# Designing a minibinder against FabZ

The target was 3-hydroxyacyl-[acyl-carrier-protein] dehydratase FabZ from Anaeromyxobacter dehalogenans.

Target sequence: MSESAERKSILDVVGIQKLLPHRPPFLLVDRVVEFEAHRRLVALKGVTMNEPFFQGHFPAQPVMPGVLILEALAQAAALLATMSLQPDEVKDKITYLMGIDGARFRRPVVPGDRLELEVEVTKQKGAVWKQTGVARVDGQVVAEAEFMAMLADRER

Starting binder sequence: GLTLLDAFARSKDPDLAALGRADWSDPEAVREALRRLPAELNGDVPDKELRIRFDPDGNVTVEVTRN

Here is the predicted structure of the unmutated complex.
Amino acid sequence: MSESAERKSILDVVGIQKLLPHRPPFLLVDRVVEFEAHRRLVALKGVTMNEPFFQGHFPAQPVMPGVLILEALAQAAALLATMSLQPDEVKDKITYLMGIDGARFRRPVVPGDRLELEVEVTKQKGAVWKQTGVARVDGQVVAEAEFMAMLADRER
Amino acid sequence: GLTLLDAFARSKDPDLAALGRADWSDPEAVREALRRLPAELNGDVPDKELRIRFDPDGNVTVEVTRN
Repeated sequence: MSESAERKSILDVVGIQKLLPHRPPFLLVDRVVEFEAHRRLVALKGVTMNEPFFQGHFPAQPVMPGVLILEALAQAAALLATMSLQPDEVKDKITYLMGIDGARFRRPVVPGDRLELEVEVTKQKGAVWKQTGVARVDGQVVAEAEFMAMLADRER
Repeated sequence: GLTLLDAFARSKDPDLAALGRADWSDPEAVREALRRLPAELNGDVPDKELRIRFDPDGNVTVEVTRN
């Protein structure tokens, strides 16, 4: 029996680490729960009191910095692009972020929250990927942005 | 890579570079790096819309594009 779309293409953190170079404490995606190549991905991140950014931000009022929510969305966007391509297509390439537009922070994110990181391709032409990203907690939008990145050859 | 922190670590903006290079095992270092960021990047200013650009030489521009 088919589960919801959230369970169709589950990739755990071991699989994510094979696709992204990020490692603790900067790997901000724990699991992929939905994936449709060249179109859409949903990832999850548990936000816990043990996150290193809470050690100094702020002991009396722990709040995930907005820029790190954007970081998590960017990592989900990188997974969508990488998972959409064959290993040979991404080998020896450097991915660099060219811009973020329309970034908004709508609600604070706190320990105990589970971020749902939804990214969707809006345009892909050659090496350029444009994606929207929406982060949610309990179905409510906490942050959103548009990302533009380029996958380019490392050498030549 | 694709991520903000990789780009921040190479930024000519010393506040963004400090965040990208922060020793995350040291709470005081992380707190100081985050203190140096504009309030908009911390999410302290609701109803603001931001634009962030990364050029090939590592410069990063952050703009508030809406009130």

All structures and binding changes described here were computed predictions, not measurements.

1. Carrying Asn42 to Leu, the design was predicted to be a stronger binder than the starting baseline. This loop residue kept its backbone hydrogen bond with target Gly66 and now lay against target His57. Nearby, binder Asp44 gained a hydrogen bond to target His57, and binder Asp47 gained a backbone bond with target Phe105 and a salt bridge with target Arg106. The nonpolar side chain may have seated the whole loop better. This variant became the baseline.

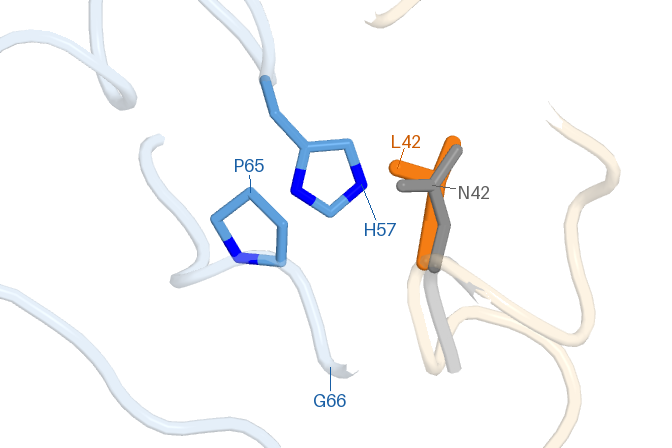
Asn42 to Leu, with the old side chain in gray, the new one in orange, and target His57, Pro65 and Gly66 in blue. Throughout, dashed lines are the polar contacts of just the one model drawn; the text goes by what most predictions agree on, which may be fewer bonds.

2. Thr3 to His, Leu4 to Met and Arg53 to His were together predicted to be neutral for binding. His3 traded contact with target Glu71 for a hydrogen bond to target His22. Met4, still hydrophobic, reached target Val67 but left target Ile100. His53 only grazed the target, where arginine had made no lasting contact. These exchanges may have balanced out, and the baseline stayed.

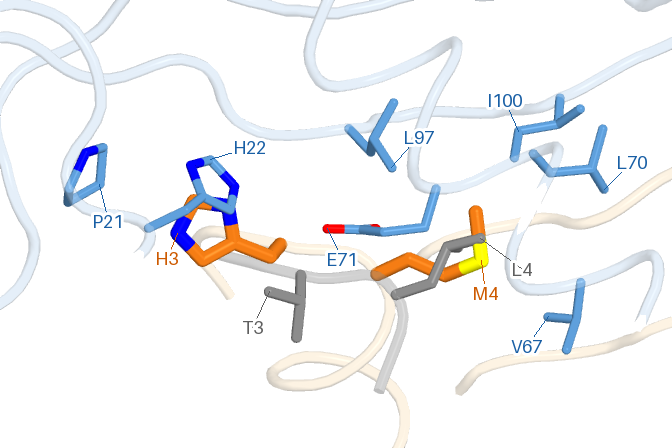
Leu4 to Met and Thr3 to His, with target His22, Val67, Glu71 and Ile100.

3. For Leu50 to Ile, the prediction was no effect on binding. This strand residue kept its backbone bonds with target Gly102 and Ala103 and its contact with target Phe105, losing only the packing against Ala103. A hydrophobic side chain of equal size apparently served as well, but the edit was not kept.

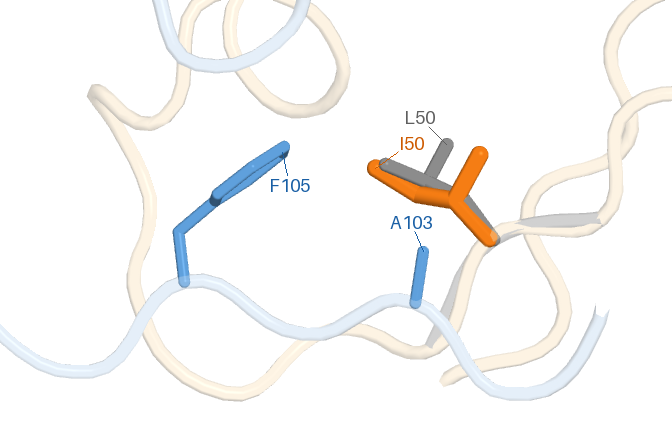
Leu50 to Ile, with target Ala103 and Phe105.

4. With Leu2 to Arg, Asp44 to Asn and Arg51 to Val, modelled binding worsened. Arg2 met target Tyr96 and formed a salt bridge with target Glu155. However, Asn44 stopped packing against target His57 and Phe58, keeping only its hydrogen bond, and Val51 scarcely reached target Asp101. The lost packing may have outweighed the new charge pair, and all three edits were dropped.

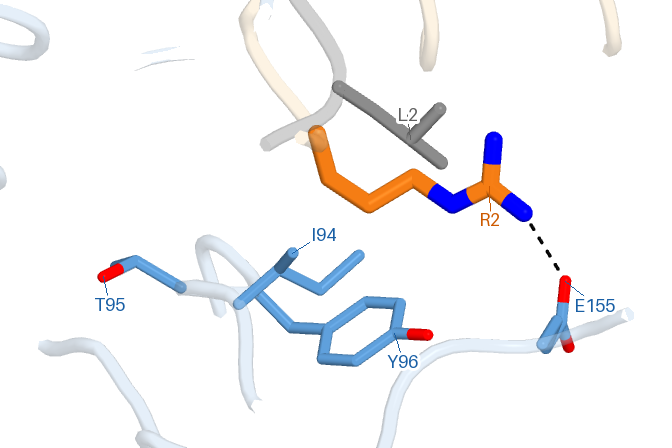
Leu2 to Arg, with target Ile94, Thr95, Tyr96 and Glu155.

5. Trp24 to Phe with Arg31 to Phe gave a binder expected to be on par with the baseline. The smaller ring at loop position 24 held target Phe26 and Leu68 but left Pro25, Pro52 and Phe53. In the binder's third helix, Phe31 still touched target Gly56 but could not make arginine's hydrogen bond to the backbone of target Gln55. New hydrogen bonds from binder Thr3 may have compensated. Neither edit was kept.

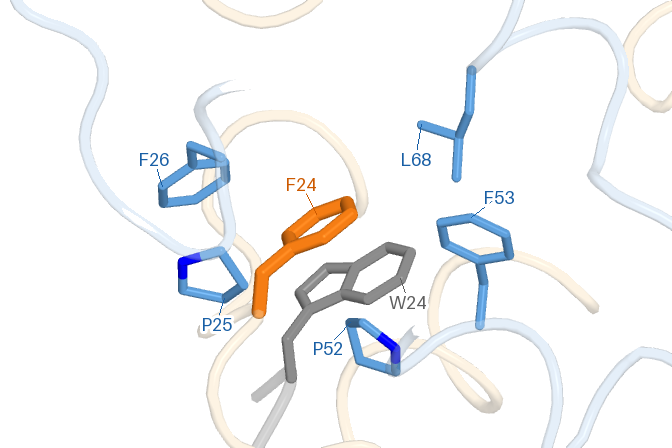
Trp24 to Phe, with target Pro25, Phe26, Pro52, Phe53 and Leu68.

6. Asp44 to Glu was computed to preserve affinity. The longer side chain lost the hydrogen bond to target His57 and the packing against target His57 and Phe58. Those contacts seemed dispensable here, and the baseline stayed.

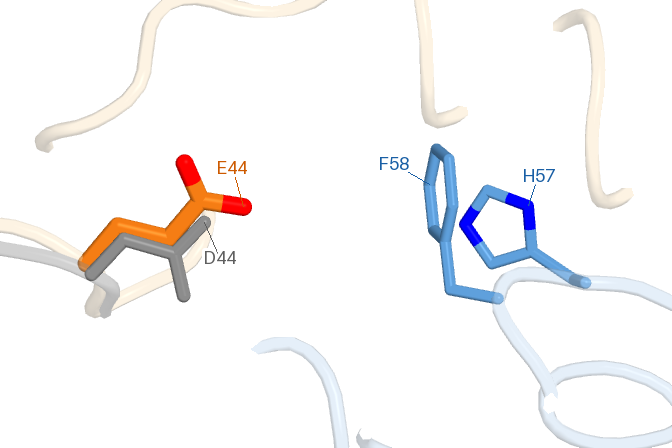
Asp44 to Glu, with target His57 and Phe58.

7. Carrying Leu42 to Ile, the design was predicted to be a weaker binder than the baseline. Ile42 kept leucine's contacts and added target Pro65, but binder Asp47 and Leu50 both lost contacts with target Phe105. Branching next to the backbone may have shifted the loop and the following strand. Leucine stayed.

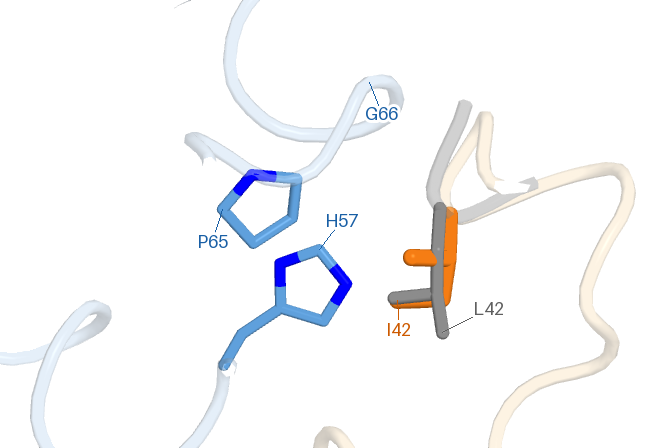
Leu42 to Ile, with target His57, Pro65 and Gly66.

8. Leu50 to Trp was predicted to be strongly unfavorable for binding. Tryptophan still lay against target Ala103 and Phe105, but the backbone bond with target Gly102 disappeared. The bulky ring probably disturbed the pairing of binder and target strands, and the edit was dropped.

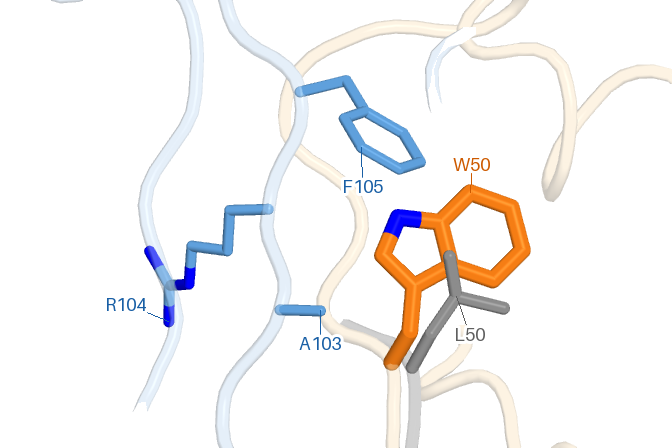
Leu50 to Trp, with target Ala103, Arg104 and Phe105.

9. For Arg31 to Asn, the prediction was enhanced binding. Arginine had bonded to the backbone of target Gln55, whereas asparagine bonded to the backbone of target Pro52 and Gly56 and added packing against target Phe53. The short amide seemed to fit this surface more closely. Binder Leu2 and Thr3 also gained hydrogen bonds, although binder Leu42 left target His57. This variant became the baseline.

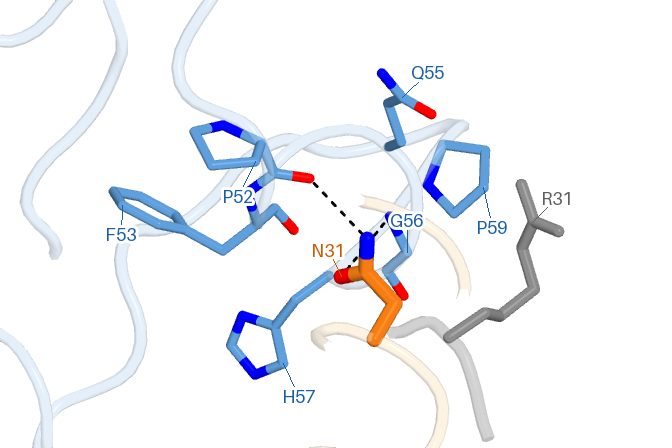
Arg31 to Asn, with target Pro52, Phe53, Gln55 and Gly56.

10. With Leu5 to Phe, modelled binding held. In the binder's first helix, the ring kept target Phe26 and Glu71 and added Val67 and Leu68. Meanwhile, binder Leu19 left target Val67, and binder Leu2 lost its backbone bond with target Thr95. The extra bulk apparently just redistributed contacts, and the edit was not kept.

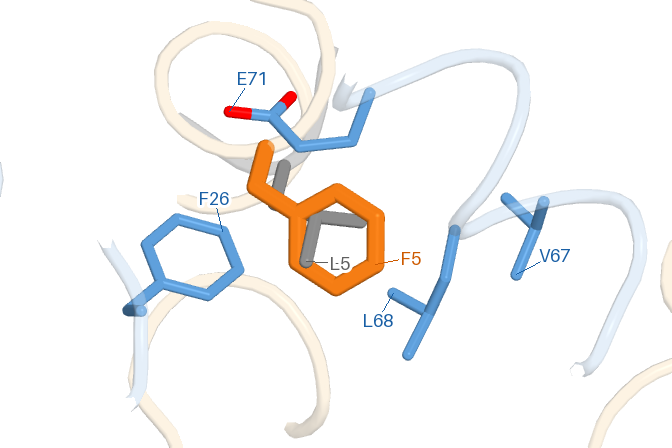
Leu5 to Phe, with target Phe26, Val67, Leu68 and Glu71.

11. Leu50 to Asn was expected to bind more loosely than the baseline. The amide added a hydrogen bond to the backbone of target Ala103, but the backbone bond with target Gly102 was lost, as with tryptophan. Regular strand pairing probably mattered more than the extra polar contact. The edit was dropped.

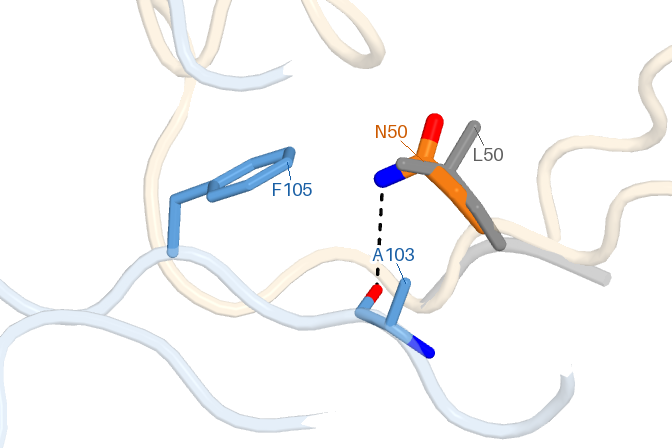
Leu50 to Asn, with target Ala103 and Phe105.

12. Glu49 to His was computed to lower affinity. This strand residue still touched target Arg104 but lost its salt bridge there, along with its contact with target Gly102. A mostly uncharged histidine was probably a poorer partner for the positive arginine. Glutamate stayed.

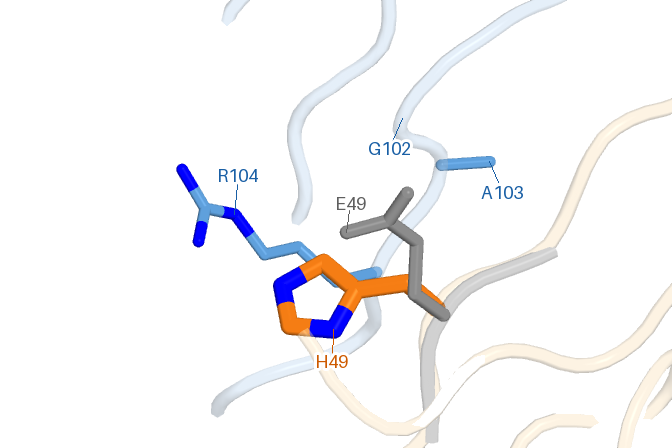
Glu49 to His, with target Gly102, Ala103 and Arg104.

13. Carrying Ala39 to Pro and Lys48 to Val, the design was predicted to be a stronger binder than the baseline. The contacts did not explain this: before and after, position 39 had no lasting partner and position 48 only brushed target Ala103 and Arg104. Proline restricts loops and valine favors strands, so either might have steadied the binder's shape. Both edits entered the baseline.

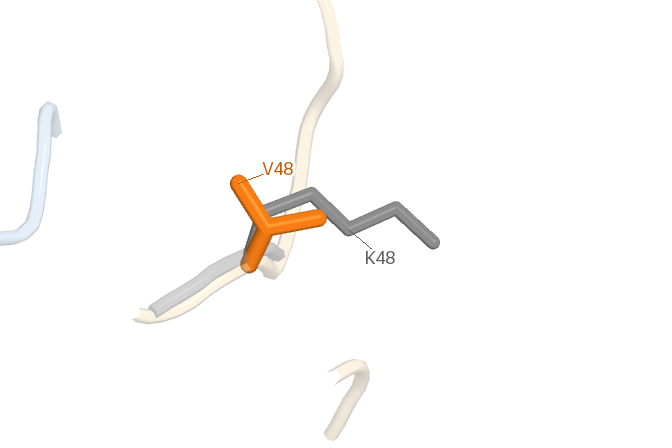
Lys48 to Val, with no target residue close enough to be drawn.

14. Leu4 to Tyr was predicted to be unfavorable for binding. In the first helix, tyrosine kept target Leu70, Leu97 and Ile100 and added packing against Val67 and Glu71. Next door, binder Thr3 lost its hydrogen bond to target His22 and its contacts with target Ala74 and Gln75. The large ring may have displaced its neighbor, and the edit was dropped.

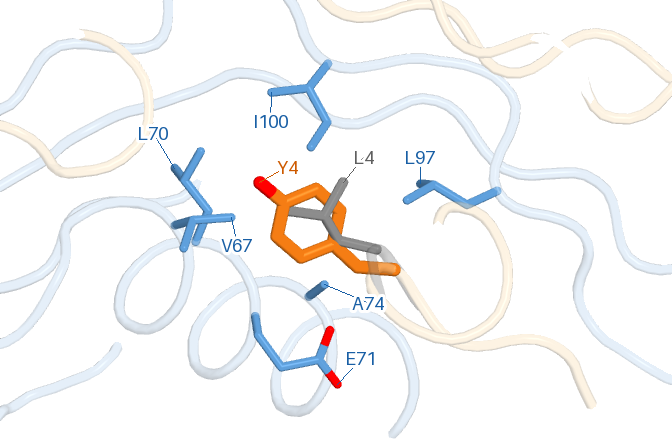
Leu4 to Tyr, with target Val67, Leu70, Glu71, Leu97 and Ile100.

15. For Val48 to Leu with Arg53 to Leu, the prediction was no effect on binding. Position 48 remained peripheral, while Leu53 gave up a salt bridge with target Asp101. Binder Arg51 now rested against that aspartate, perhaps covering the loss. The baseline stayed.

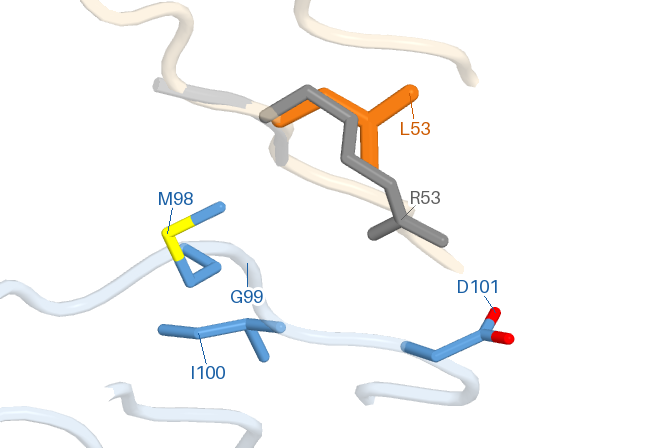
Arg53 to Leu, with target Met98, Gly99, Ile100 and Asp101.

16. With Ala7 to Arg, Trp24 to Phe and Leu50 to Ile, modelled binding improved. Unlike alanine, Arg7 reached from the first helix to target Leu97, lying against it and bonding to its backbone. Phe24 left target Pro52 and Phe53, and Ile50 left target Phe105 while keeping its backbone bonds. Arginine's reach offered a plausible explanation, but no variant isolated it. All three edits entered the baseline.

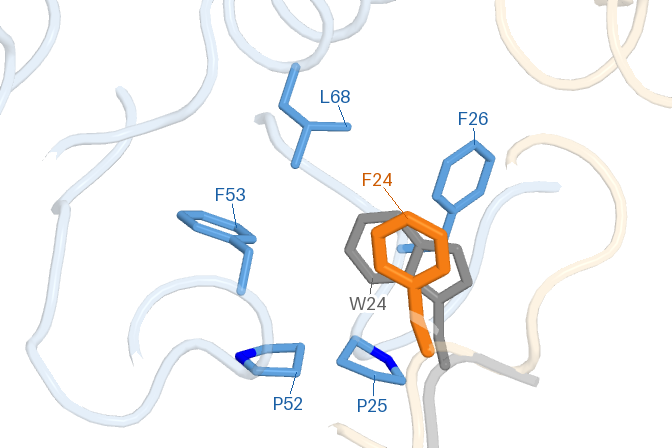
Trp24 to Phe, with target Pro25, Phe26, Pro52, Phe53 and Leu68.

17. The variant with Asp44 to Gln, Val48 to Asp and Ile50 to Thr was expected to bind more loosely than the baseline. Gln44 lost the hydrogen bond to target His57, Asp48 remained peripheral, and Thr50 kept its backbone bonds. Since Glu44 had shed the same contacts without penalty, the more polar strand was a possible cause, though the edits could not be separated. None was kept.

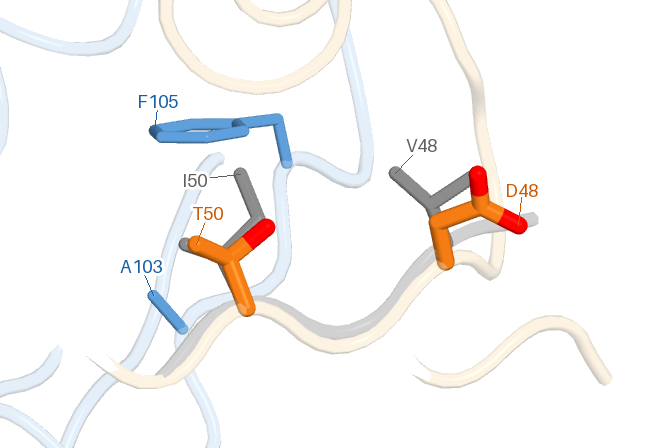
Ile50 to Thr and Val48 to Asp, with target Ala103 and Phe105.

18. Leu37 to Lys was computed to lower affinity sharply. This loop leucine had only grazed target Val67, and lysine made no lasting contact. Farther away, binder Leu2 lost its backbone bond with target Thr95, and binder Arg7 stopped packing against target Leu97. The local contacts did not explain so large a drop, but the charge may have disturbed the binder's own fold. Leucine stayed.

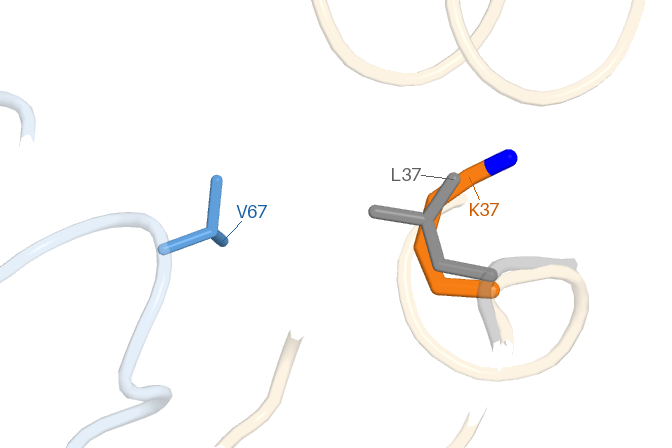
Leu37 to Lys, with target Val67.

19. Carrying Leu34 to Asp and Glu49 to Tyr, the design was predicted to be a much weaker binder than the baseline. In the third helix, Asp34 replaced nonpolar packing against target Pro65 with a charge that hardly reached it. Tyr49 exchanged the salt bridge with target Arg104 for a hydrogen bond. Either change could have contributed, and both were dropped.

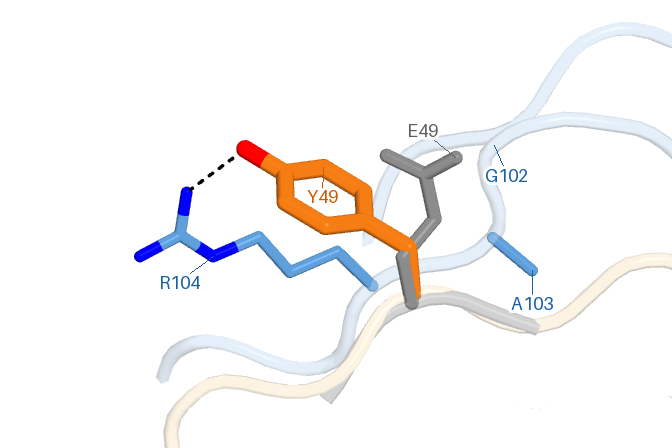
Glu49 to Tyr, with target Gly102, Ala103 and Arg104.

The best design was variant 16, predicted to bind far better than the start and modelled with a confident interface. It carried Ala7 to Arg, Trp24 to Phe, Arg31 to Asn, Ala39 to Pro, Asn42 to Leu, Lys48 to Val and Leu50 to Ile.

Final binder sequence: GLTLLDRFARSKDPDLAALGRADFSDPEAVNEALRRLPPELLGDVPDVEIRIRFDPDGNVTVEVTRN

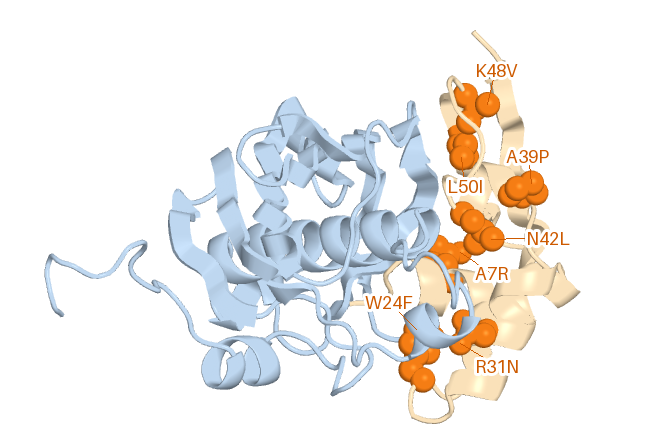
The final complex, with the target in pale blue, the binder in pale orange, and side chains that differ from the start as orange spheres.

The predictions favored a binder whose strand, at positions 49 to 54, ran along target Met98 to Arg104. Position 50 suited leucine or isoleucine, and position 49 suited a glutamate facing target Arg104. Binder Ile52 and Phe54 supplied backbone bonds and hydrophobic packing. Near the binder's first helix, Thr3 bonded to target His22 and Glu71, a medium-sized hydrophobic residue at 4 covered target Leu70 and Leu97, and position 5 accepted leucine or phenylalanine.

Elsewhere, the predictions favored asparagine at binder position 31, bonding to the backbone of target Pro52 and Gly56, and leucine at 42, beside target Gly66. Either aromatic tried at 24 covered target Phe26 and Leu68. Binder Arg7, Pro39 and Val48 were favored as parts of combinations. The changes to avoid were tyrosine at 4, lysine at 37, isoleucine at 42, loss of the acid at 49, and tryptophan or asparagine at 50, with aspartate at 34 also suspect.